Designing a minibinder against a Parachlamydiales antibiotic biosynthesis monooxygenase

The target was an antibiotic biosynthesis monooxygenase from Parachlamydiales, with this sequence: MFAVIYRGYVKTGCEAYYLECWTTVASYFVEECGALGSTLHKTDEGMWIAYSKWPDKATRDALWSSGKGEANAKLPLHVQEAINGLKLCLEEEKLLPEICMEVLEEIAPRRF

The starting binder had this sequence: QSAREREEKRERARFYGRMVTRHVAREKGGLSPEEQERLESYMEREILARLEANDFSPEEEFRFVSAFLNEALERFAQ

The predicted pose of the binder on its target:
Amino acid sequence: MFAVIYRGYVKTGCEAYYLECWTTVASYFVEECGALGSTLHKTDEGMWIAYSKWPDKATRDALWSSGKGEANAKLPLHVQEAINGLKLCLEEEKLLPEICMEVLEEIAPRRF
Amino acid sequence: QSAREREEKRERARFYGRMVTRHVAREKGGLSPEEQERLESYMEREILARLEANDFSPEEEFRFVSAFLNEALERFAQ
Repeated sequence: MFAVIYRGYVKTGCEAYYLECWTTVASYFVEECGALGSTLHKTDEGMWIAYSKWPDKATRDALWSSGKGEANAKLPLHVQEAINGLKLCLEEEKLLPEICMEVLEEIAPRRF
Repeated sequence: QSAREREEKRERARFYGRMVTRHVAREKGGLSPEEQERLESYMEREILARLEANDFSPEEEFRFVSAFLNEALERFAQ
């Protein structure tokens, strides 16, 4: 199981647009692309952090154009537009690299 | 503008309208299915009219949609 952390800072006044674009993309990835869940966070210091899980890295990587950091052209237009919105909402000078992780163990509440 | 460009603009307006409506619904604690449908149609129409009336660059369109979303929250989430 593969997990990834995305980190960044959202431009003042773009917070609602970022949240809705993220919700569009993350929902589509879970519903249509095999993603295993995603959570968006904001720290007390104002950093926005997304945590996402996938069956494997290849399943996640298939959704992105190689070498460009751009959405795969096979994604629906509205998902591509939402991805562009995420990029436009971020402070470009404060971009941080993603953190790719192997999930070693997961403990969750017993709930069905 | 070409037929493809007009259709893409309508598709973007629909997406933006649904997105704005979802955010309004979040701030109000939910909307009925009927309220959501009416608000989505209203928002799509308003956004499309602005996109049709203006030749926005991608950055200008981003700024417009962001401002429109913030204004809609003020108006409809009260």

Every structure and every effect of a mutation described here was predicted by computer, not measured.

We began with the starting binder as the baseline, the best design so far. The first candidate carried Y16F, on the binder's first helix, where the tyrosine only grazed the target's Y17 and E81. The modelled interaction became far weaker, and no reliable binding pose emerged. Only a hydroxyl group had been removed, so it may have mattered, although such faint contacts did not explain so large a loss.

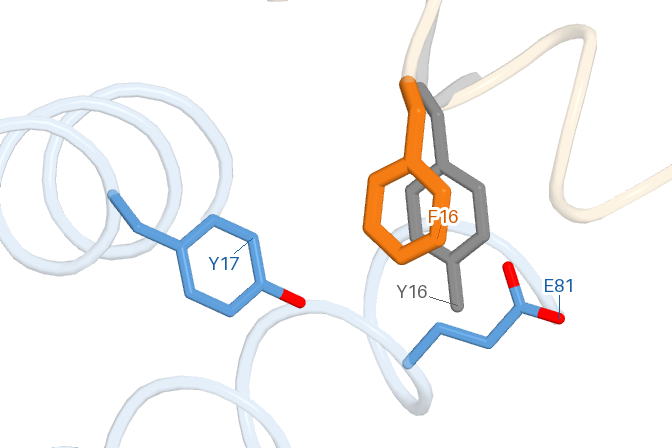
Binder mutation Y16F beside target Y17 and E81, with the old side chain gray, the new one orange and the target's residues blue. Only one of the repeated predictions is pictured each time, with dashes for its possible hydrogen bonds; the text goes by what most predictions agree on, which may be fewer bonds.

One turn earlier on that helix came R12L, replacing an arginine that rested against the target's E81. This too greatly weakened the modelled interaction. The leucine reached both L77 and E81 of the target, but the binder's F15 lost touch with target E81 and A82, and its R22 with target T23. A positive charge probably suited this acidic neighborhood better.

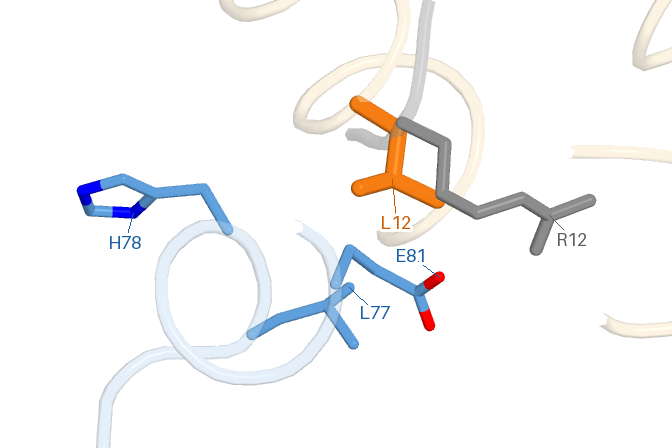
Binder mutation R12L near target L77, H78 and E81.

Next was M19I, at a first-helix methionine lying against the target's Y17 and E20. The modelled interaction came out much weaker, with no trustworthy pose. Isoleucine is also hydrophobic but branches close to the backbone, and that shape may have fitted poorly among these particular neighbors.

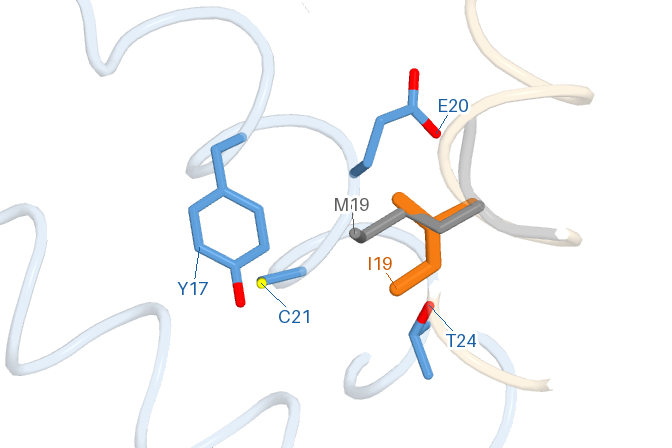
Binder mutation M19I, overlaid on the baseline pose, near target Y17, E20, C21 and T24.

The following candidate combined F15L, R22H and L69Q. The binder's F15 sat among target T24, H78, E81 and A82. Its R22 formed a salt bridge with target E20, hydrogen-bonded to that residue's backbone and to T24, and touched T23. Its L69, on the third helix, covered target A16 and Y17. Together the mutations left the modelled interaction far weaker and the placement uncertain. An aromatic ring, a charge and a hydrophobic contact had gone at once, so none could be singled out.

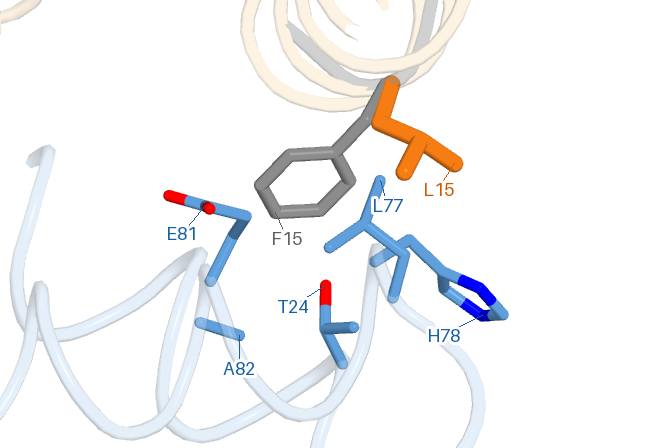
Binder mutation F15L, overlaid on the baseline pose, among target T24, L77, H78, E81 and A82.

F15I then changed only the binder's phenylalanine, the ring set against target T24, H78, E81 and A82. The modelled interaction weakened sharply, and the binder found no dependable position. Hydrophobicity alone was apparently not enough here, and a broad, flat ring probably spanned these target helices better than a smaller branched chain.

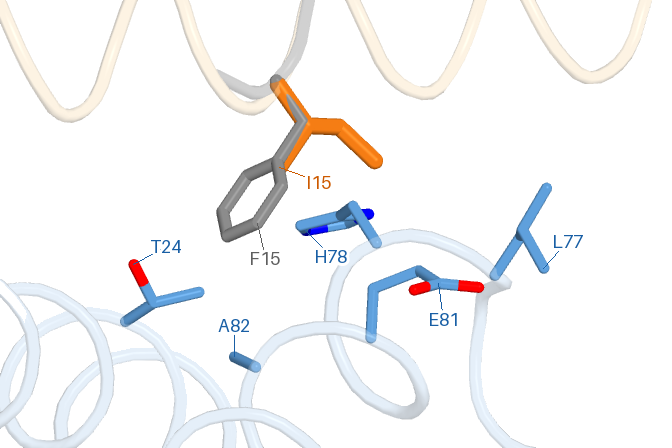
Binder mutation F15I, overlaid on the baseline pose, among target T24, L77, H78, E81 and A82.

Another candidate brought together R22K, F62P and L69Y. The binder's R22 held target E20, T23 and T24, its L69 lay on A16 and Y17, and its F62, on the third helix, met C14, Y17, L88 and C89. The result was a far weaker modelled interaction without a credible pose. Lysine offers fewer hydrogen bonds than arginine, proline can disrupt a helix, and tyrosine needs more room than leucine. Any of these could have contributed.

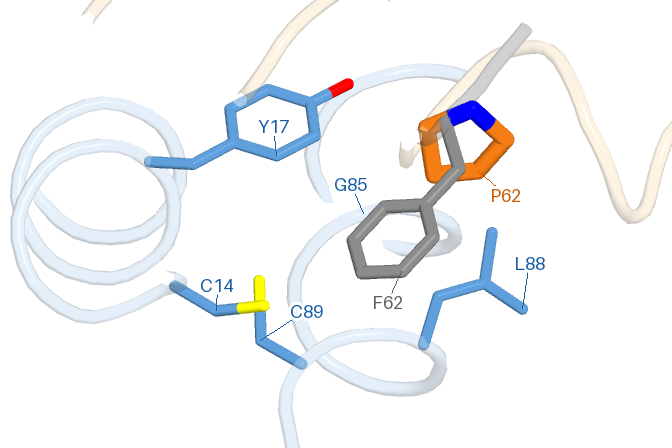
Binder mutation F62P, overlaid on the baseline pose, near target C14, Y17, L88 and C89.

Y16L, G17A and R26S all fell on the binder's first helix. Its Y16 brushed target Y17 and E81, its G17 made no lasting contact, and its R26 leaned on target L19 while pairing with E20. Again the modelled interaction grew much weaker, and the pose was unresolved. Serine could not replace that salt bridge, but the other mutations might equally have been responsible.

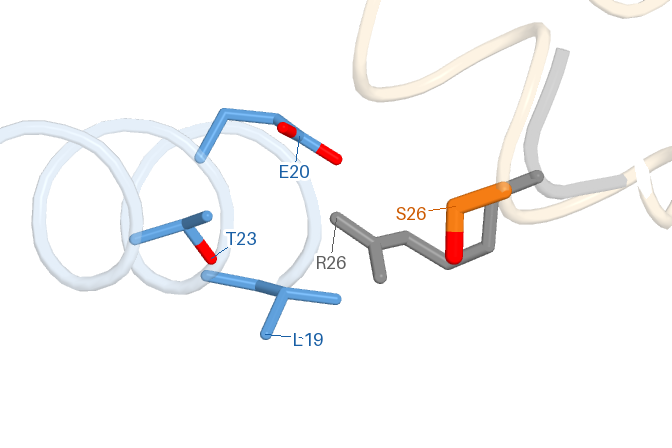
Binder mutation R26S, overlaid on the baseline pose, near target L19, E20 and T23.

With L69K, a lysine replaced the binder's leucine over target A16 and Y17. A much weaker modelled interaction followed, with no settled arrangement. A methyl group and an aromatic ring make a largely nonpolar surface, where burying a charge would probably be costly.

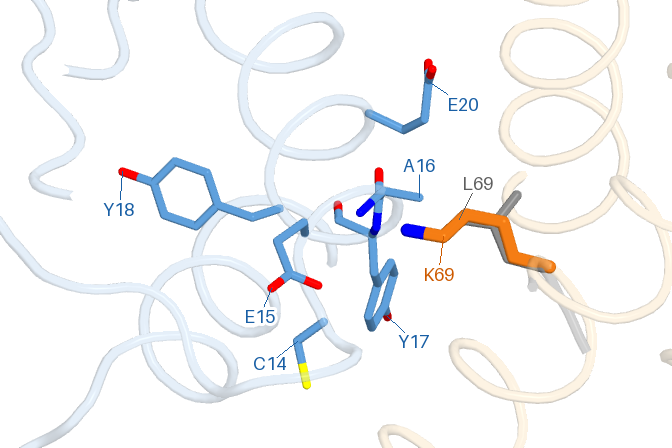
Binder mutation L69K, overlaid on the baseline pose, near target A16, Y17 and E20.

F62K put a lysine in place of the binder's ring against target C14, Y17, L88 and C89. The modelled interaction was far weaker, and no convincing complex formed. This patch was mostly hydrophobic and likely offered a charged tip little compensation for leaving water.

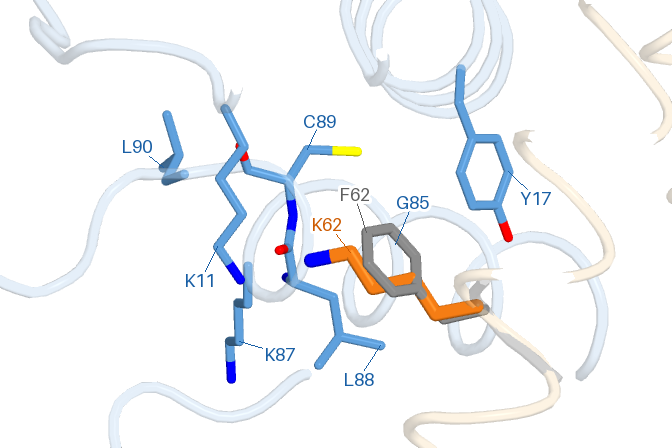
Binder mutation F62K, overlaid on the baseline pose, near target Y17, K87, L88 and C89.

Then came M19K, R22L and R26W. All three original binder residues touched target E20, the arginines through salt bridges, while also reaching Y17, T23, T24 and L19 between them. The modelled interaction weakened greatly, leaving the pose in doubt. Losing both arginines around that glutamate was a plausible cause, though the new lysine's effect could not be separated out.

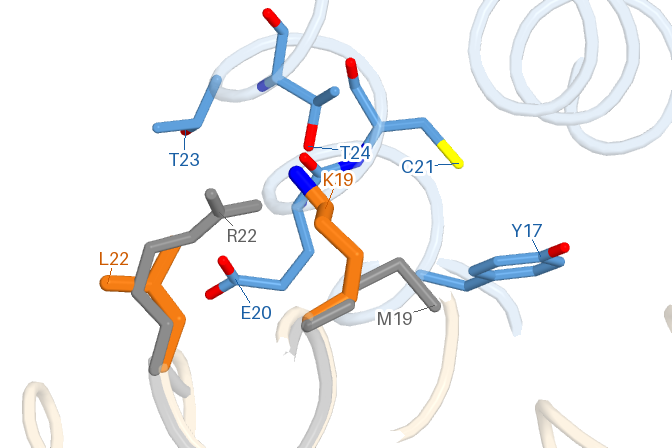
Binder mutations M19K and R22L, overlaid on the baseline pose, near target Y17, E20, T23 and T24.

F62E tried a negative charge where the binder's phenylalanine met target C14, Y17, L88 and C89. It gave a far weaker modelled interaction and no reliable pose. Since both charges had now fared badly here, the patch seemed to prefer a nonpolar partner.

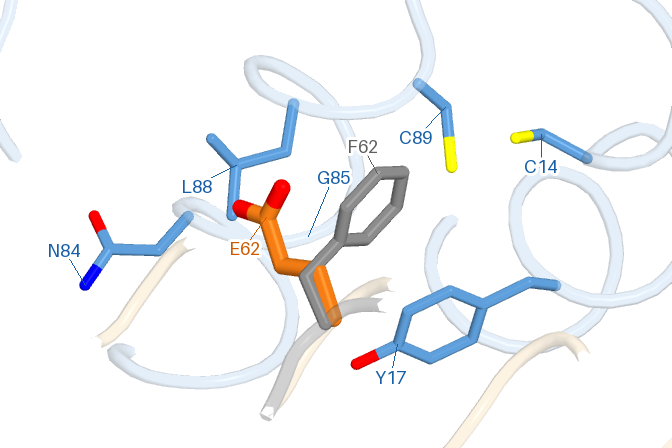
Binder mutation F62E, overlaid on the baseline pose, near target C14, Y17, L88 and C89.

E11D shortened a first-helix glutamate that lay against the target's L77. The modelled interaction was essentially unchanged, so the starting binder remained the baseline. The aspartate no longer held on to L77, and the binder's F15 lost its contact with target E81, which suggested that neither contact was essential.

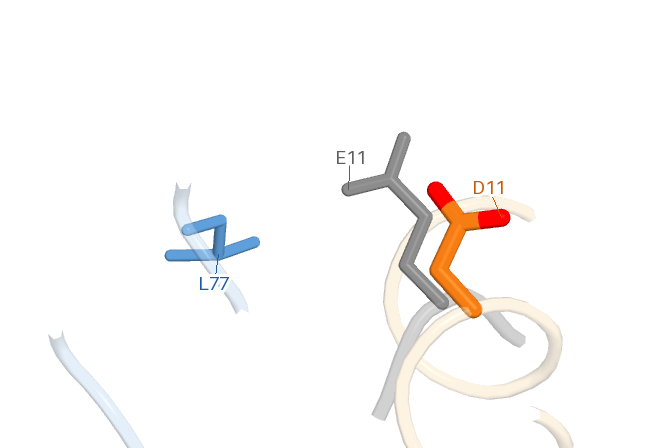
Binder mutation E11D beside target L77.

The next candidate joined M19I, F56P and F62M. The binder's M19 touched target Y17 and E20, its F56 sat in a loop without lasting target contact, and its F62 met target C14, Y17, L88 and C89. The modelled interaction got stronger, and all three mutations entered the baseline.

The new I19 kept the methionine's partners, P56 stayed clear of the target, and M62 retained target C14, Y17 and L88 but not C89. The binder's Y16 settled onto target Y17, and its E59 formed a salt bridge with target K11. Meanwhile its H23 lost target A16, and its S66 lost a hydrogen bond to the backbone of target G13. Methionine may have supplied an adaptable nonpolar surface, and proline may have stiffened the loop, but neither was tested alone. M19I by itself had been very damaging, so its effect evidently depended on its company.

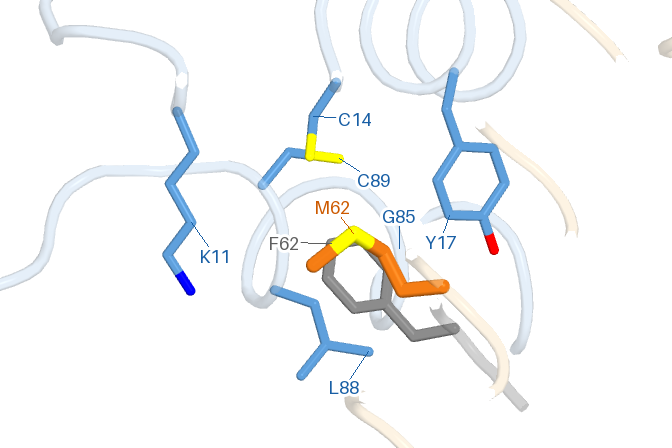
Binder mutation F62M near target K11, C14, Y17, L88 and C89.

On this new baseline came Y16W, I19L and P58K. The binder's Y16 lay on target Y17, its I19 on Y17 and E20, and its P58, on the third helix, skimmed L88. The modelled interaction became far weaker, with no dependable pose. Reshaping two side chains around the target's Y17 may have spoiled the fit, though losing the proline could also have mattered.

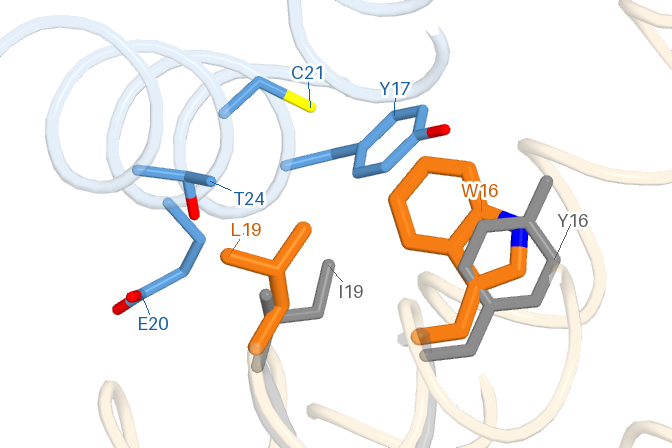
Binder mutations I19L and Y16W, overlaid on the baseline pose, near target Y17, E20, C21 and T24.

R12K, R26F and R63D each replaced a binder arginine. R12 touched target E81, R26 met L19 and paired with E20, and R63, on the third helix, only glanced off K11, T12 and C14. This set made the modelled interaction much weaker and its geometry uncertain. Phenylalanine could not pair with the target's E20, but that was only one possible reason among the three mutations.

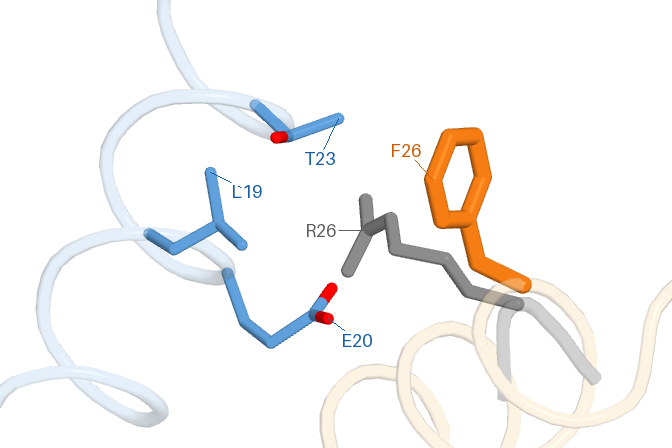
Binder mutation R26F, overlaid on the baseline pose, near target L19, E20 and T23.

We moved to H23F, R26K and L69T. The binder's H23, on the first helix, hydrogen-bonded to target E20, its R26 engaged L19 and E20, and its L69 covered A16 and Y17. Once more the modelled interaction weakened greatly, and no trustworthy pose remained. Position 26 was still positive, but the histidine's hydrogen bond and some hydrophobic bulk were gone, perhaps at a combined cost.

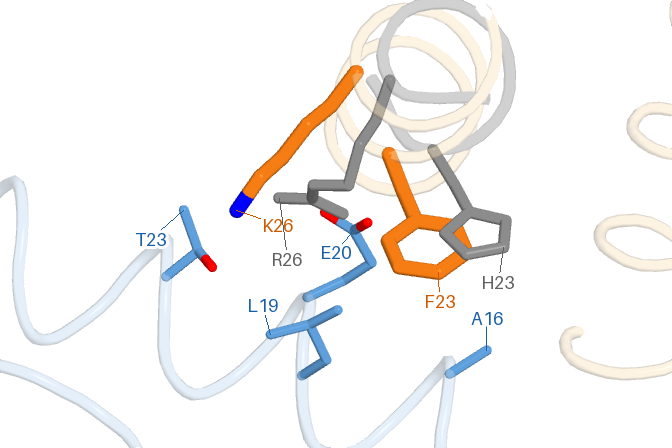
Binder mutations H23F and R26K, overlaid on the baseline pose, near target A16, L19, E20 and T23.

Y16L, I19M and R22Y altered the binder residues lying on target Y17, along with the arginine holding E20, T23 and T24. The modelled interaction turned out far weaker, without a clear placement. Methionine had served at position 19 in the starting binder, so suspicion fell more on the lost ring and salt bridge, though this candidate could not establish that.

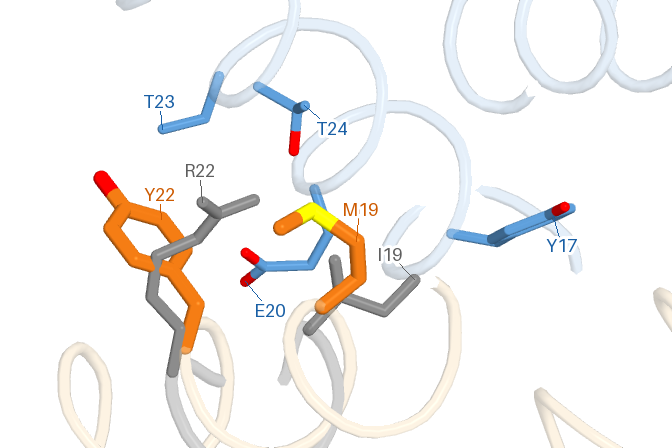
Binder mutations R22Y and I19M, overlaid on the baseline pose, near target Y17, E20, T23 and T24.

Another set was H23R, V65L and N70T. The binder's H23 bonded to target E20, while on its third helix V65 touched target Y17 and N70 hydrogen-bonded to the backbone of G13. A far weaker modelled interaction resulted, again with no credible pose. The larger arginine and leucine might have crowded the interface, or threonine might have been too short to reach the target's loop.

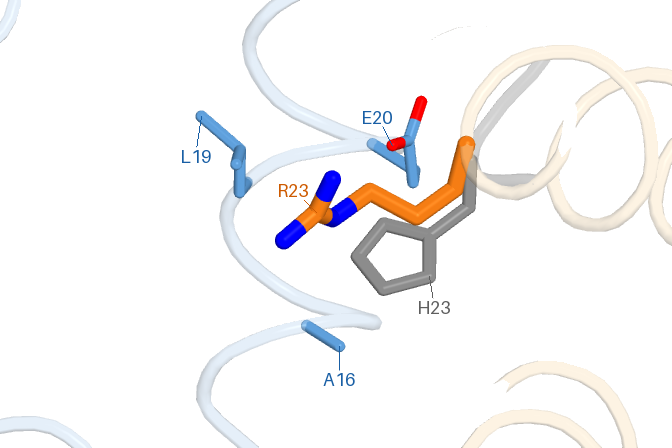
Binder mutation H23R, overlaid on the baseline pose, near target A16, L19 and E20.

E61R reversed the charge of a third-helix glutamate that had no lasting contact with the target. The modelled interaction got stronger, and the mutation joined the baseline. The new R61 formed a salt bridge with target E81, which also gained a salt bridge from the binder's R12 and a hydrogen bond from its Y16. The binder's E8 came to rest on target L77, while its E59 let go of target K11. Exchanging a like charge for an opposite one probably helped this polar network gather around the target's E81.

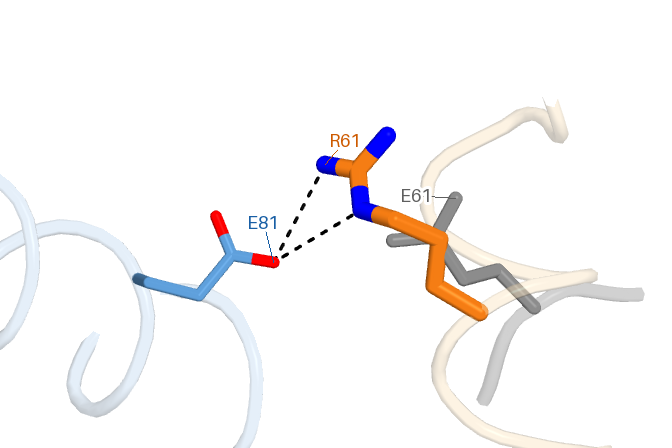
Binder mutation E61R beside target E81.

That candidate was the best overall, carrying M19I, F56P, E61R and F62M. Its modelled interaction was far stronger than the starting binder's, and its interface was predicted with confidence.

The final sequence was: QSAREREEKRERARFYGRIVTRHVAREKGGLSPEEQERLESYMEREILARLEANDPSPEERMRFVSAFLNEALERFAQ

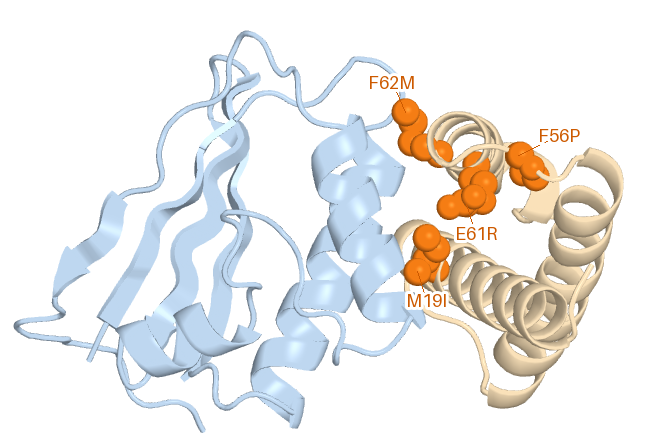
The whole final complex, with the target pale blue, the binder pale orange and the side chains that differ from the start as orange spheres.

So what did this target want? The predictions favored positive charges and hydrogen-bond donors around its two glutamates: the binder's R22, H23 and R26 at target E20, and its R12, Y16 and R61 at target E81. The second group had the more direct support, because the first was only mutated in combinations. The predictions also favored an aromatic ring at binder position 15 and nonpolar side chains at 19, 62, 65 and 69 around the target's Y17, with the binder's N70 bonding to the nearby loop.

They argued against a charge of either sign at binder position 62, lysine at 69, isoleucine at 15, leucine at 12 and removing the hydroxyl at 16. Position 11 tolerated a shorter acid, while isoleucine at 19 was favored only alongside the mutations at 56 and 62.